User: The target is a DUF2267 domain-containing protein: MPMPMEYQHASEEFERFLADARDTAGLGTRNQTYTVVQSVLLTFRRRLDVHQAIRFAQVLPPVLRAIFIADWDTTVPPVPFTDRETLAREVQALRPHHNFATAASITDVATALRRHVDMAKFKAVLARLPEGAAAFWHVADPERT

The starting design is a 63-residue minibinder: SDDEEWTEEDDELVEQLQDAIIDLLEPYMPVQKIKEGLIAIRKENSRKAYIEILKELYEIFKQ

Predicted structure:
């Protein structure tokens, strides 16, 4: 059986996402971008049980799917979604030496990620996750002038 | 003008300049505020312009 095209091009797709997230979030390097993206994903993952996390991971591009589930202690129970400011501080607190995350990082990563997923599937999975999941990834329409 | 690709060498230079600027300013303001300022500058400028701005900021702040 031939390898799915998704896996054949996974690293190229990841590089395109990372460049998009870097420019969207105003980050200086590829490593800074990886760290911020990881911190946002891990903050979201903390709100999910294992079954919910597996459902969400299925809509992610392959490399982001691997990052999302890596190094996870599934014996730690999930915590509830909180207000945006508290979530942003949690993102900033992960990996503090190399983390350029800001109060805007969740929105910036969400803006980039939504360009790299099937939005119908993304919205459908979020609707089945705990209260707050859809709001976490929500991006308001850009201001017009 | 320049090639749009951002090289590994460019990443290393940006990291070094950002670290140097943070080290110079850290005694005077919170590191998070410094990072937010650098991000704001990057959002408003091309990749190449950002490197040149970092070089100028470093020179200004080192006195």
């Amino acid at each position: 059986m031939p390898m799915p095209m998704e896996y054949q091009h996974a690293s190229e797709e990841f590089e395109r996402f990372l460049a998009d997230a870097r420019d969207t979030a105003g980050l200086g390097t590829r490593n800074q971008t990886y760290t911020v993206v990881q911190s946002v994903l891990l903050t979201f993952r903390r709100r999910l049980d294992v079954h919910q996390a597996i459902r969400f991971a299925q809509v992610l591009p392959p490399v982001l799917r691997a990052i999302f589930i890596a190094d996870w202690d599934t014996t730690v129970p999930p915590v509830p979604f909180t207000d945006r400011e508290t979530l942003a501080r949690e993102v900033q607190a992960l990996r503090p030496h190399h983390n350029f995350a800001t109060a805007a990082s969740i929105t910036d990563v969400a803006t980039a990620l939504r360009r790299h997923v099937d939005m119908a599937k993304f919205k459908a999975v979020l609707a089945r996750l705990p209260e707050g999941a859809a709001a976490f990834w929500h991006v308001a329409d850009p201001e017009r002038t | 003008s320049d090639d749009e690709e951002w090289t590994e060498e460019d990443d290393e230079l940006v990291e070094q300049l950002q670290d140097a600027i943070i080290d110079l300013l850290e005694p005077y303001m919170p590191v998070q505020k410094i990072k937010e300022g650098l991000i704001a500058i990057r959002k408003e400028n091309s990749r190449k312009a950002y490197i040149e701005i970092l070089k100028e900021l470093y020179e200004i702040f080192k006195q």

How does it sit on the target?

Advisor: Binder helix 1 lies along target G28, T29, R30 and Q32. Helix 2 meets target D23 through L27, the loop around F100, and D108. These structures and all the binding effects, however plausible, are computed rather than measured. Each trial makes substitutions in the best binder so far, called the parent sequence.

User: Binder Q18 hydrogen-bonds to target Q32 and rests against F100, while binder R47 is near target R22 and Y50 grazes target G28. Is binding predicted to be better or worse after Q18→K, R47→I and Y50→R?

Advisor: Far worse, apparently. No reliable bound arrangement emerges, so the responsible substitution cannot be identified.

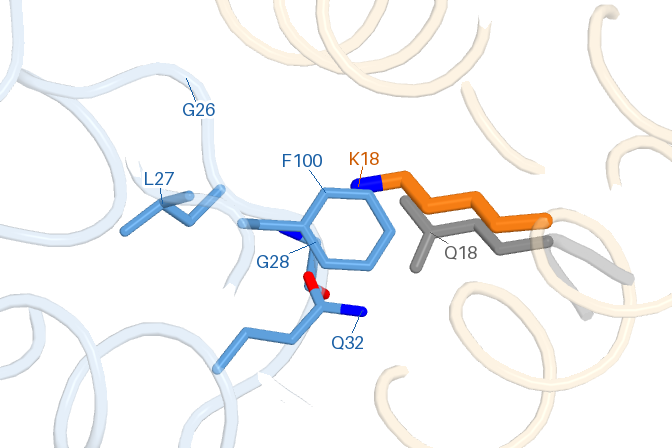
Q18→K overlaid on the parent's pose near target Q32 and F100, with the old side chain gray, the new one orange and target residues blue. Each close-up shows one of several predicted models, with close polar atoms joined by dashes; the description keeps to bonds found in a majority of the models.

User: Binder D11 touches target T29 and holds R30 by a salt bridge and a backbone hydrogen bond. V14 contacts target G28 and T29, and E15 grazes T29. Rate D11→E, V14→L and E15→Y together: helps, hurts, or neutral?

Advisor: Neutral in the prediction, so the parent sequence stays. E11 keeps the hydrogen bond without the salt bridge, while L14 and Y15 make the same contacts as before. Binder I22 and R42 gain contacts with target F100 and L27, respectively, which may compensate.

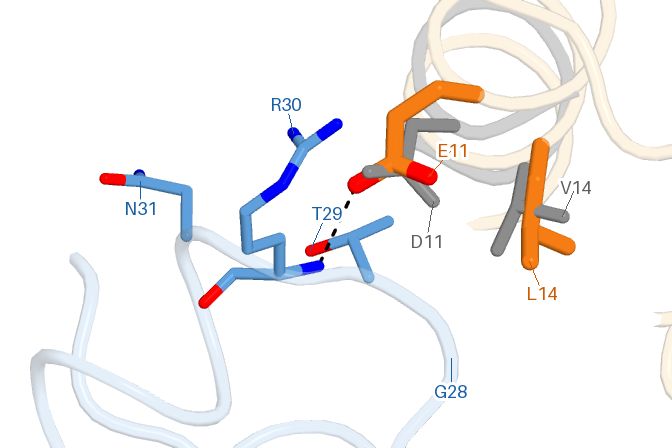
D11→E and V14→L beside target G28, T29 and R30.

User: Binder W6 brushes target R22, G28 and R30. K35 bonds to the target's N99 backbone and touches F100, and K43 meets target A25 and G26 and pairs with D108. Would a variant with W6→Y, K35→M and K43→F outcompete the parent sequence?

Advisor: No, it is predicted to lose badly, with no convincing placement. Removing both lysines' polar links may contribute, though neither is tested separately here.

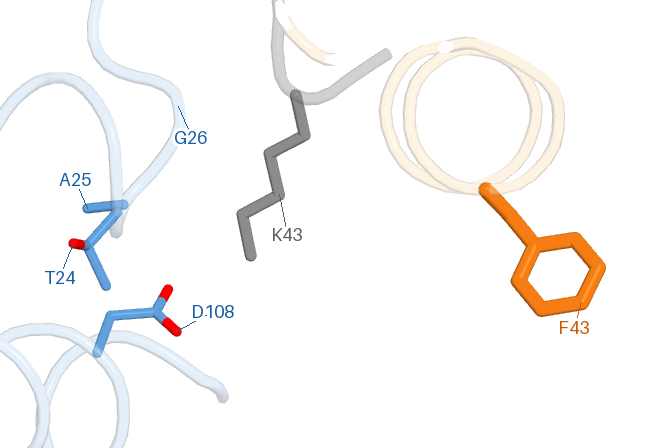
K43→F overlaid on the parent's pose near target A25, G26 and D108.

User: Binder D11, V14 and Q18 line helix 1, facing target G28 through R30, Q32 and F100. Do D11→W, V14→H and Q18→F weaken or strengthen the modelled association?

Advisor: They greatly weaken it in the model, leaving the placement uncertain. Three rings may be too bulky for a face so close to the target's backbone.

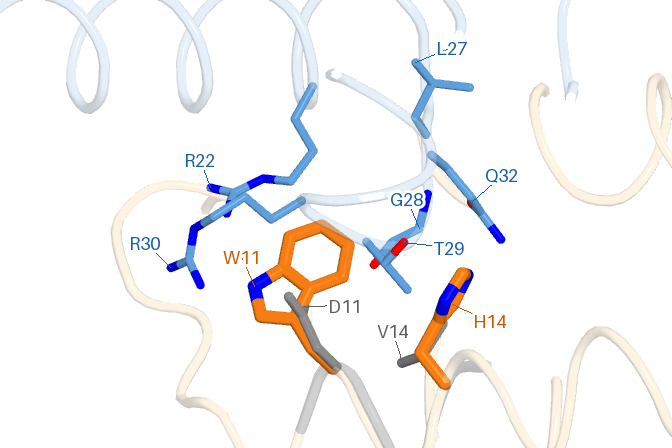
D11→W and V14→H overlaid on the parent's pose near target G28, T29 and R30.

User: Binder I39, in helix 2, sits against target G26, L27 and F100. What outcome would you anticipate from I39→V?

Advisor: A predicted improvement, and it enters the parent sequence. V39 touches target G26, F100 and T102, while binder R42 now reaches target L27. Valine remains nonpolar but is one carbon smaller, which may let the helix settle between the two target loops.

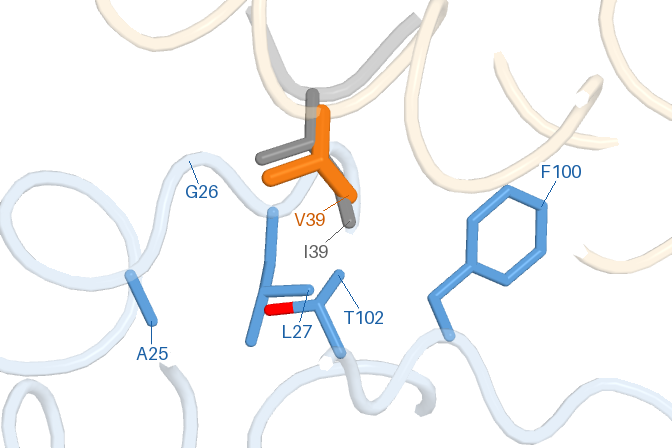
I39→V among target G26, L27, F100 and T102.

User: Binder E36 touches target T102, V39 lies between those loops, and R42 salt-bridges to target D23 beside G26 and L27. Could you assess whether E36→N, V39→N and R42→F make a better or worse binder?

Advisor: A much worse binder by prediction, with no dependable docking. Losing both a nonpolar contact and a charge pair could explain it.

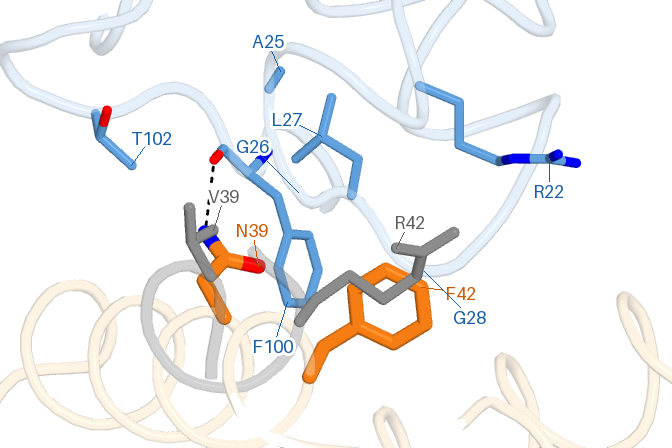
R42→F and V39→N near target G26, L27 and F100.

User: Binder K43 lies against target A25 and G26 and pairs with D108. Would binding be better or worse after K43→R?

Advisor: Worse, the prediction suggests. R43 keeps the salt bridge and the A25 contact and bonds to the target's T24 backbone, but leaves G26. With charge conserved, lysine's slimmer shape may be what suits this site.

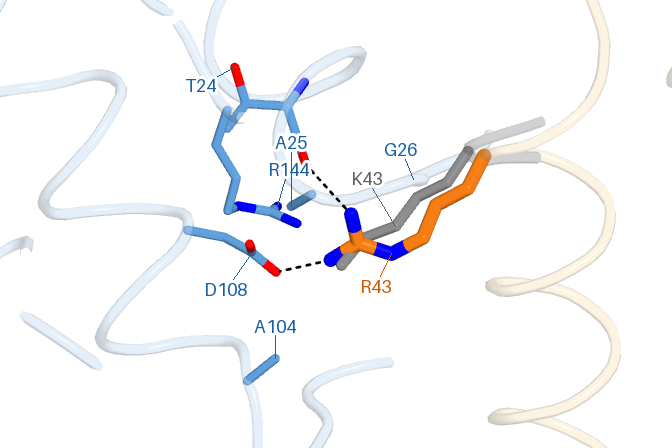
K43→R beside target T24, A25, G26 and D108.

User: Binder R42 pairs with target D23 and contacts G26 and L27, though it is also near the target's positive R22. Does R42→M help, hurt, or change nothing?

Advisor: It hurts predicted binding severely. M42 retains only the contact with target G26. The salt bridge and wider packing probably outweigh any repulsion from R22.

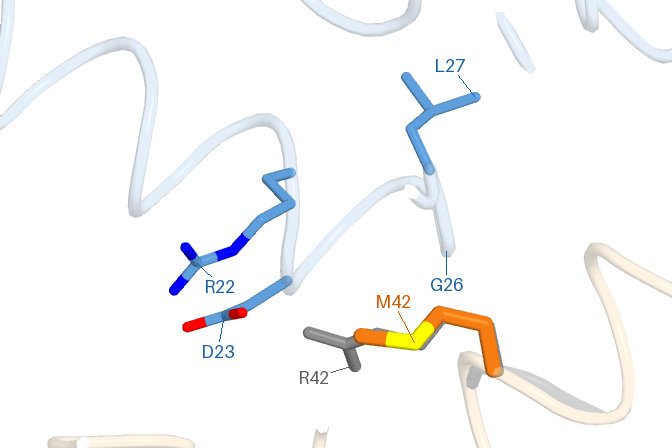
R42→M beside target R22, D23, G26 and L27.

User: Binder W6 now rests on target R22, T29 and R30, with its backbone bonded to R30. E15 grazes target T29 and H98, and Q18 meets target Q32 and F100. Would a variant with W6→Y, E15→V and Q18→V outcompete the parent sequence?

Advisor: No, it is expected to lose heavily, and its position is unresolved. Valine cannot replace Q18's hydrogen bond, and two valines might destabilize helix 1.

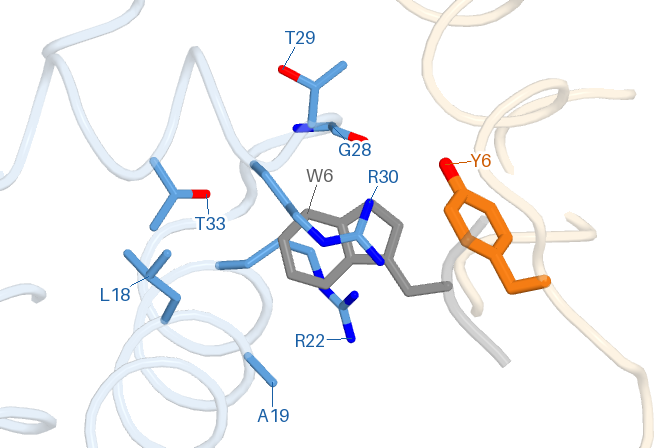
W6→Y overlaid on the parent's pose near target R22, T29 and R30.

User: Does W6→Y alone, in that binder loop against target R22, T29 and R30, weaken or strengthen the association?

Advisor: Neither, as computed, so W6 stays. Y6 only skims target R22, and binder D11 loses its salt bridge. Binder D3 also moves away from the like-charged target D23, perhaps offsetting those losses.

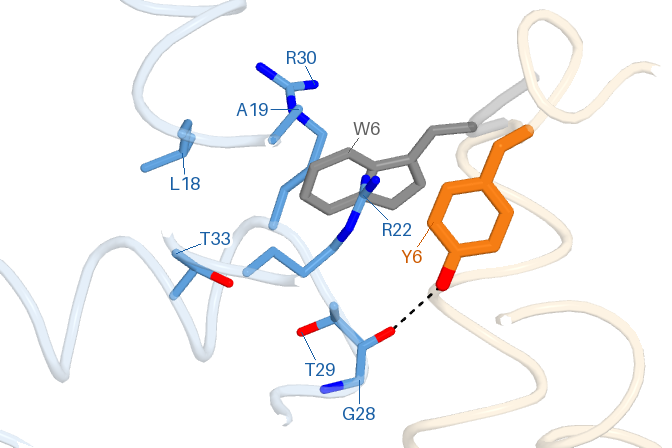
W6→Y near target R22, T29 and R30.

User: Binder R47, in helix 3, presses against target R22, another positive residue. What would you anticipate from R47→L?

Advisor: An improvement in predicted binding, so it is carried forward. L47 touches target G28, binder W6 reaches target L18, and binder R42 bonds to the target's L27 backbone. Either reduced repulsion or these surrounding adjustments could account for the gain in this sequence.

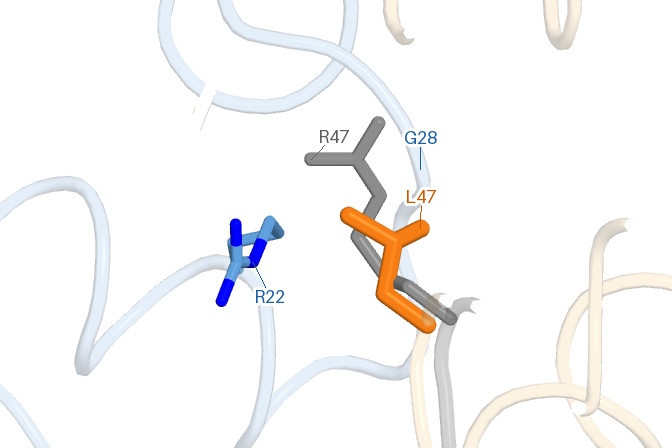
R47→L beside target R22 and G28.

User: Binder Q18, K35 and K43 make polar links to target Q32, N99 and D108, respectively. Do Q18→F, K35→V and K43→I turn this into a better or worse binder?

Advisor: A far worse one in the prediction, without a trustworthy complex. These hydrophobic side chains cannot make those links, which may be needed together to orient the helices.

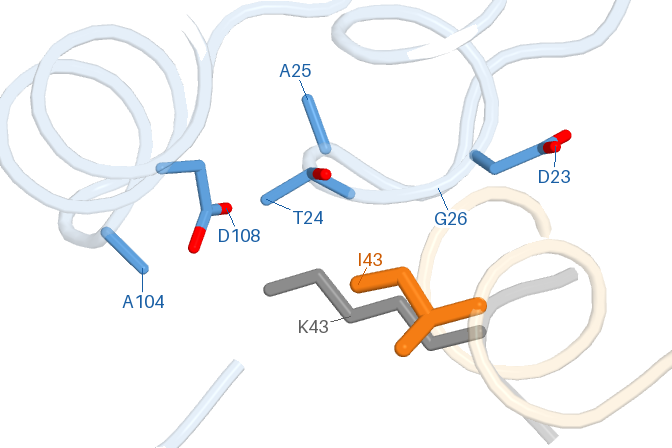
K43→I overlaid on the parent's pose near target A25, G26 and D108.

User: Binder D11 touches target T29 and engages both the backbone and the charge of R30. Would binding be better or worse after D11→H?

Advisor: Far worse, according to the model. H11 touches target T29 and R30 but makes neither polar link, and binder W6 loses its hold on target L18 and A19 and its bond to R30. Since earlier variants tolerate losing the salt bridge, the backbone hydrogen bond may matter more.

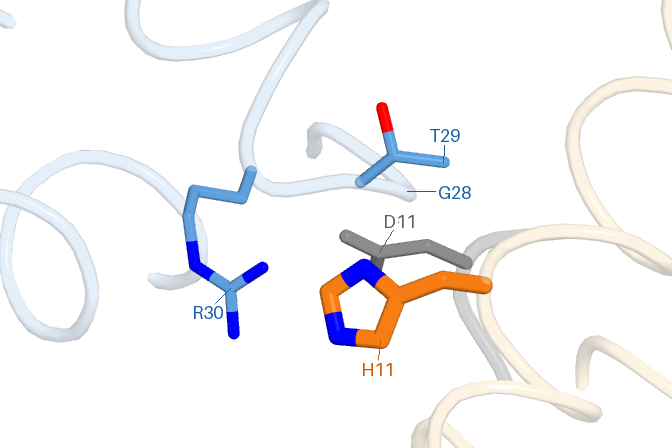
D11→H beside target G28, T29 and R30.

User: Binder E15 makes only glancing contact with target T29. How do you rate E15→R: helpful, harmful, or neutral?

Advisor: Harmful to predicted binding. R15 grazes T29 just as lightly, so the contacts do not explain the decline. Reversing the charge may have a longer-range cost.

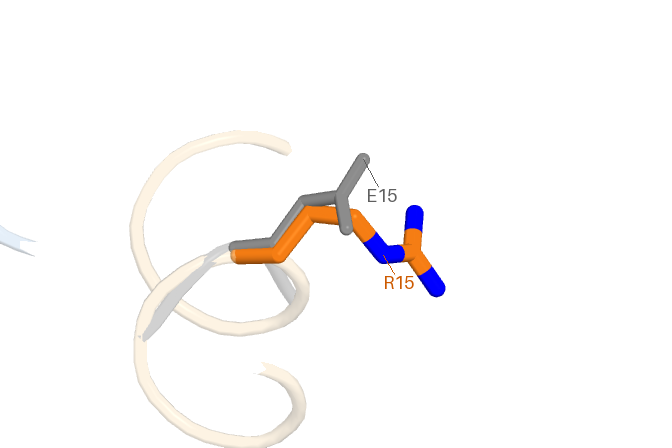
E15→R, with no target residue close enough to be drawn.

User: Binder W6 now spreads across target L18, A19, R22, T29 and R30. Would W6→Y outcompete this parent sequence?

Advisor: No, here it is predicted to lose. Y6 contacts only target R22 and R30, and binder Q18 loses its bond to target Q32. Tryptophan covers more of the target in this parent, which may be why the previously neutral substitution now has a cost.

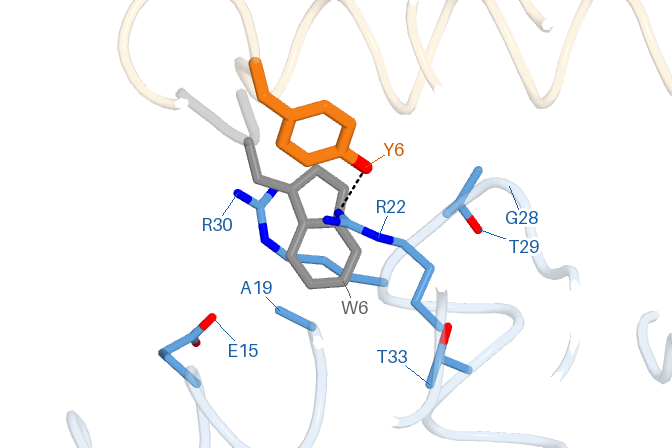
W6→Y near target A19, R22, T29 and R30.

User: Binder Q32 and K35 bond to the target backbone at A101 and N99, and V39 contacts target G26, F100 and T102. Do Q32→F, K35→Y and V39→N weaken or strengthen the association?

Advisor: They sharply weaken the computed association. F32 merely brushes target Q92, and Y35 lies on target N99 and F100, so both original bonds disappear. N39 bonds to the target's F100 backbone, seemingly too little to compensate.

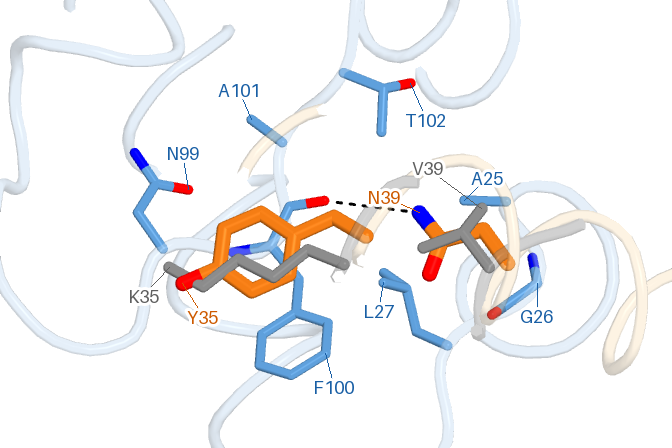
V39→N and K35→Y near target G26, N99 and F100.

User: Binder V39 offers a nonpolar surface to target G26, F100 and T102. What outcome would you anticipate from V39→S?

Advisor: A large predicted decline. S39 bonds to the target backbone at A25 and G26 but leaves F100 and T102. Polar groups must give up water to bond at an interface, so the new bonds probably cannot repay the lost packing.

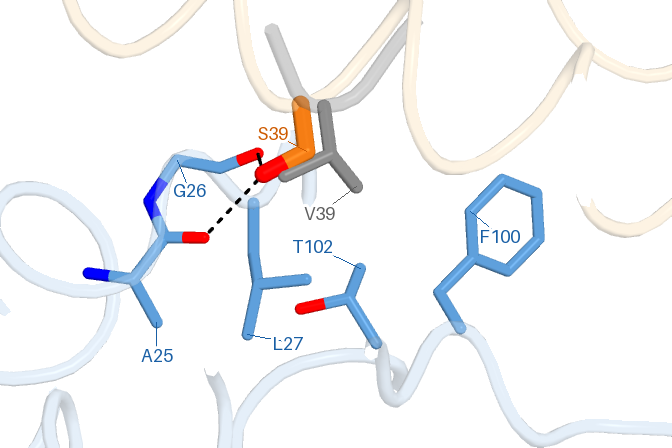
V39→S among target A25, G26, F100 and T102.

User: In binder helix 3, L47 touches target G28, while I51 and E52 have no persistent target contact. Could you assess whether L47→R, I51→L and E52→K make a better or worse binder?

Advisor: A better binder, as predicted, and all three are kept. R47 returns to target R22, and L51 and K52 still lack steady contacts. Binder E15 now hydrogen-bonds to target T29 and I22 meets target F100, although W6 loses some packing. The substitutions may shift how the helices sit, but none can be credited alone. Repulsion at position 47 is evidently tolerable.

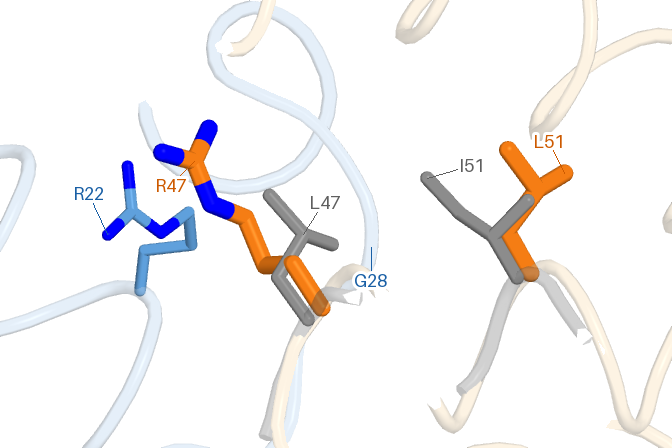
L47→R and I51→L with target R22 and G28.

User: Binder V39 sits between the target loops, R42 pairs with target D23 and bonds to the L27 backbone, and Y50 grazes target G28. Would binding be better or worse after V39→S, R42→H and Y50→N?

Advisor: Far worse, by prediction. S39 trades its packing for a bond to the target's A25 backbone, H42 touches target G26 through G28 without either polar link, and N50 has no lasting contact. This fits the declines from replacing V39 or R42 singly.

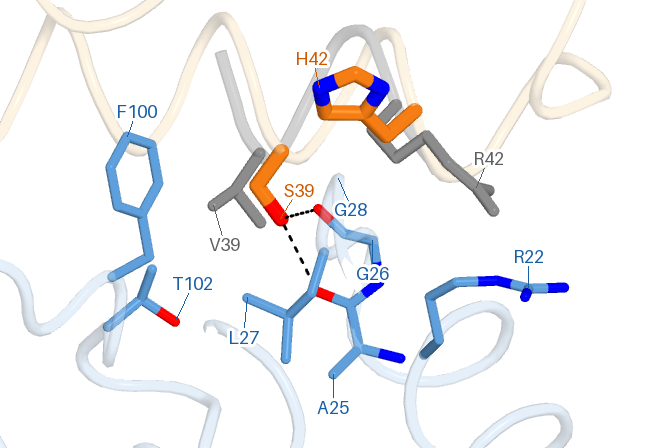
R42→H and V39→S near target A25, G26, L27 and G28.

User: Which design comes out best overall?

Advisor: The one carrying I39→V, I51→L and E52→K, predicted to bind far better than the start: SDDEEWTEEDDELVEQLQDAIIDLLEPYMPVQKIKEGLVAIRKENSRKAYLKILKELYEIFKQ

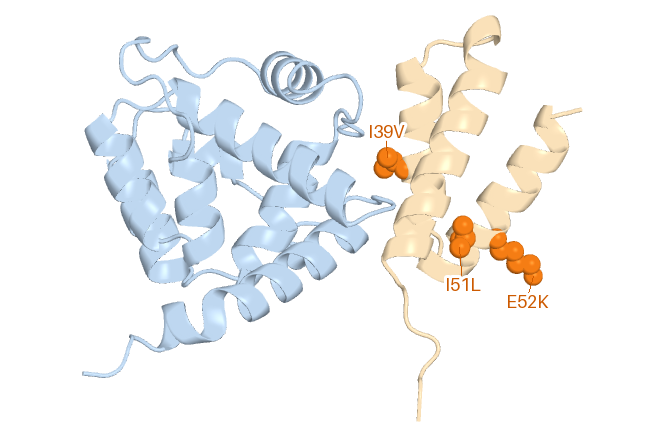
The final complex, with the target pale blue, the binder pale orange and side chains that differ from the start as orange spheres.

User: What does this target want from a binder?

Advisor: The predictions favor compact nonpolar packing around target G26 and F100, surrounded by polar links. Single substitutions support valine at binder position 39, arginine at 42 for target D23 and L27, lysine at 43 for target D108, and an acidic residue at 11 for the target's R30 backbone. They also favor glutamate over arginine at 15 and, depending on the parent, tryptophan at 6.

Binder Q18, Q32 and K35 supply hydrogen bonds that look worth keeping, though the evidence comes only from combined substitutions, as it does for L51 and K52. The predictions argue against a polar residue at 39, histidine at 11, and exchanging the interface's charged or hydrogen-bonding anchors for hydrophobic side chains.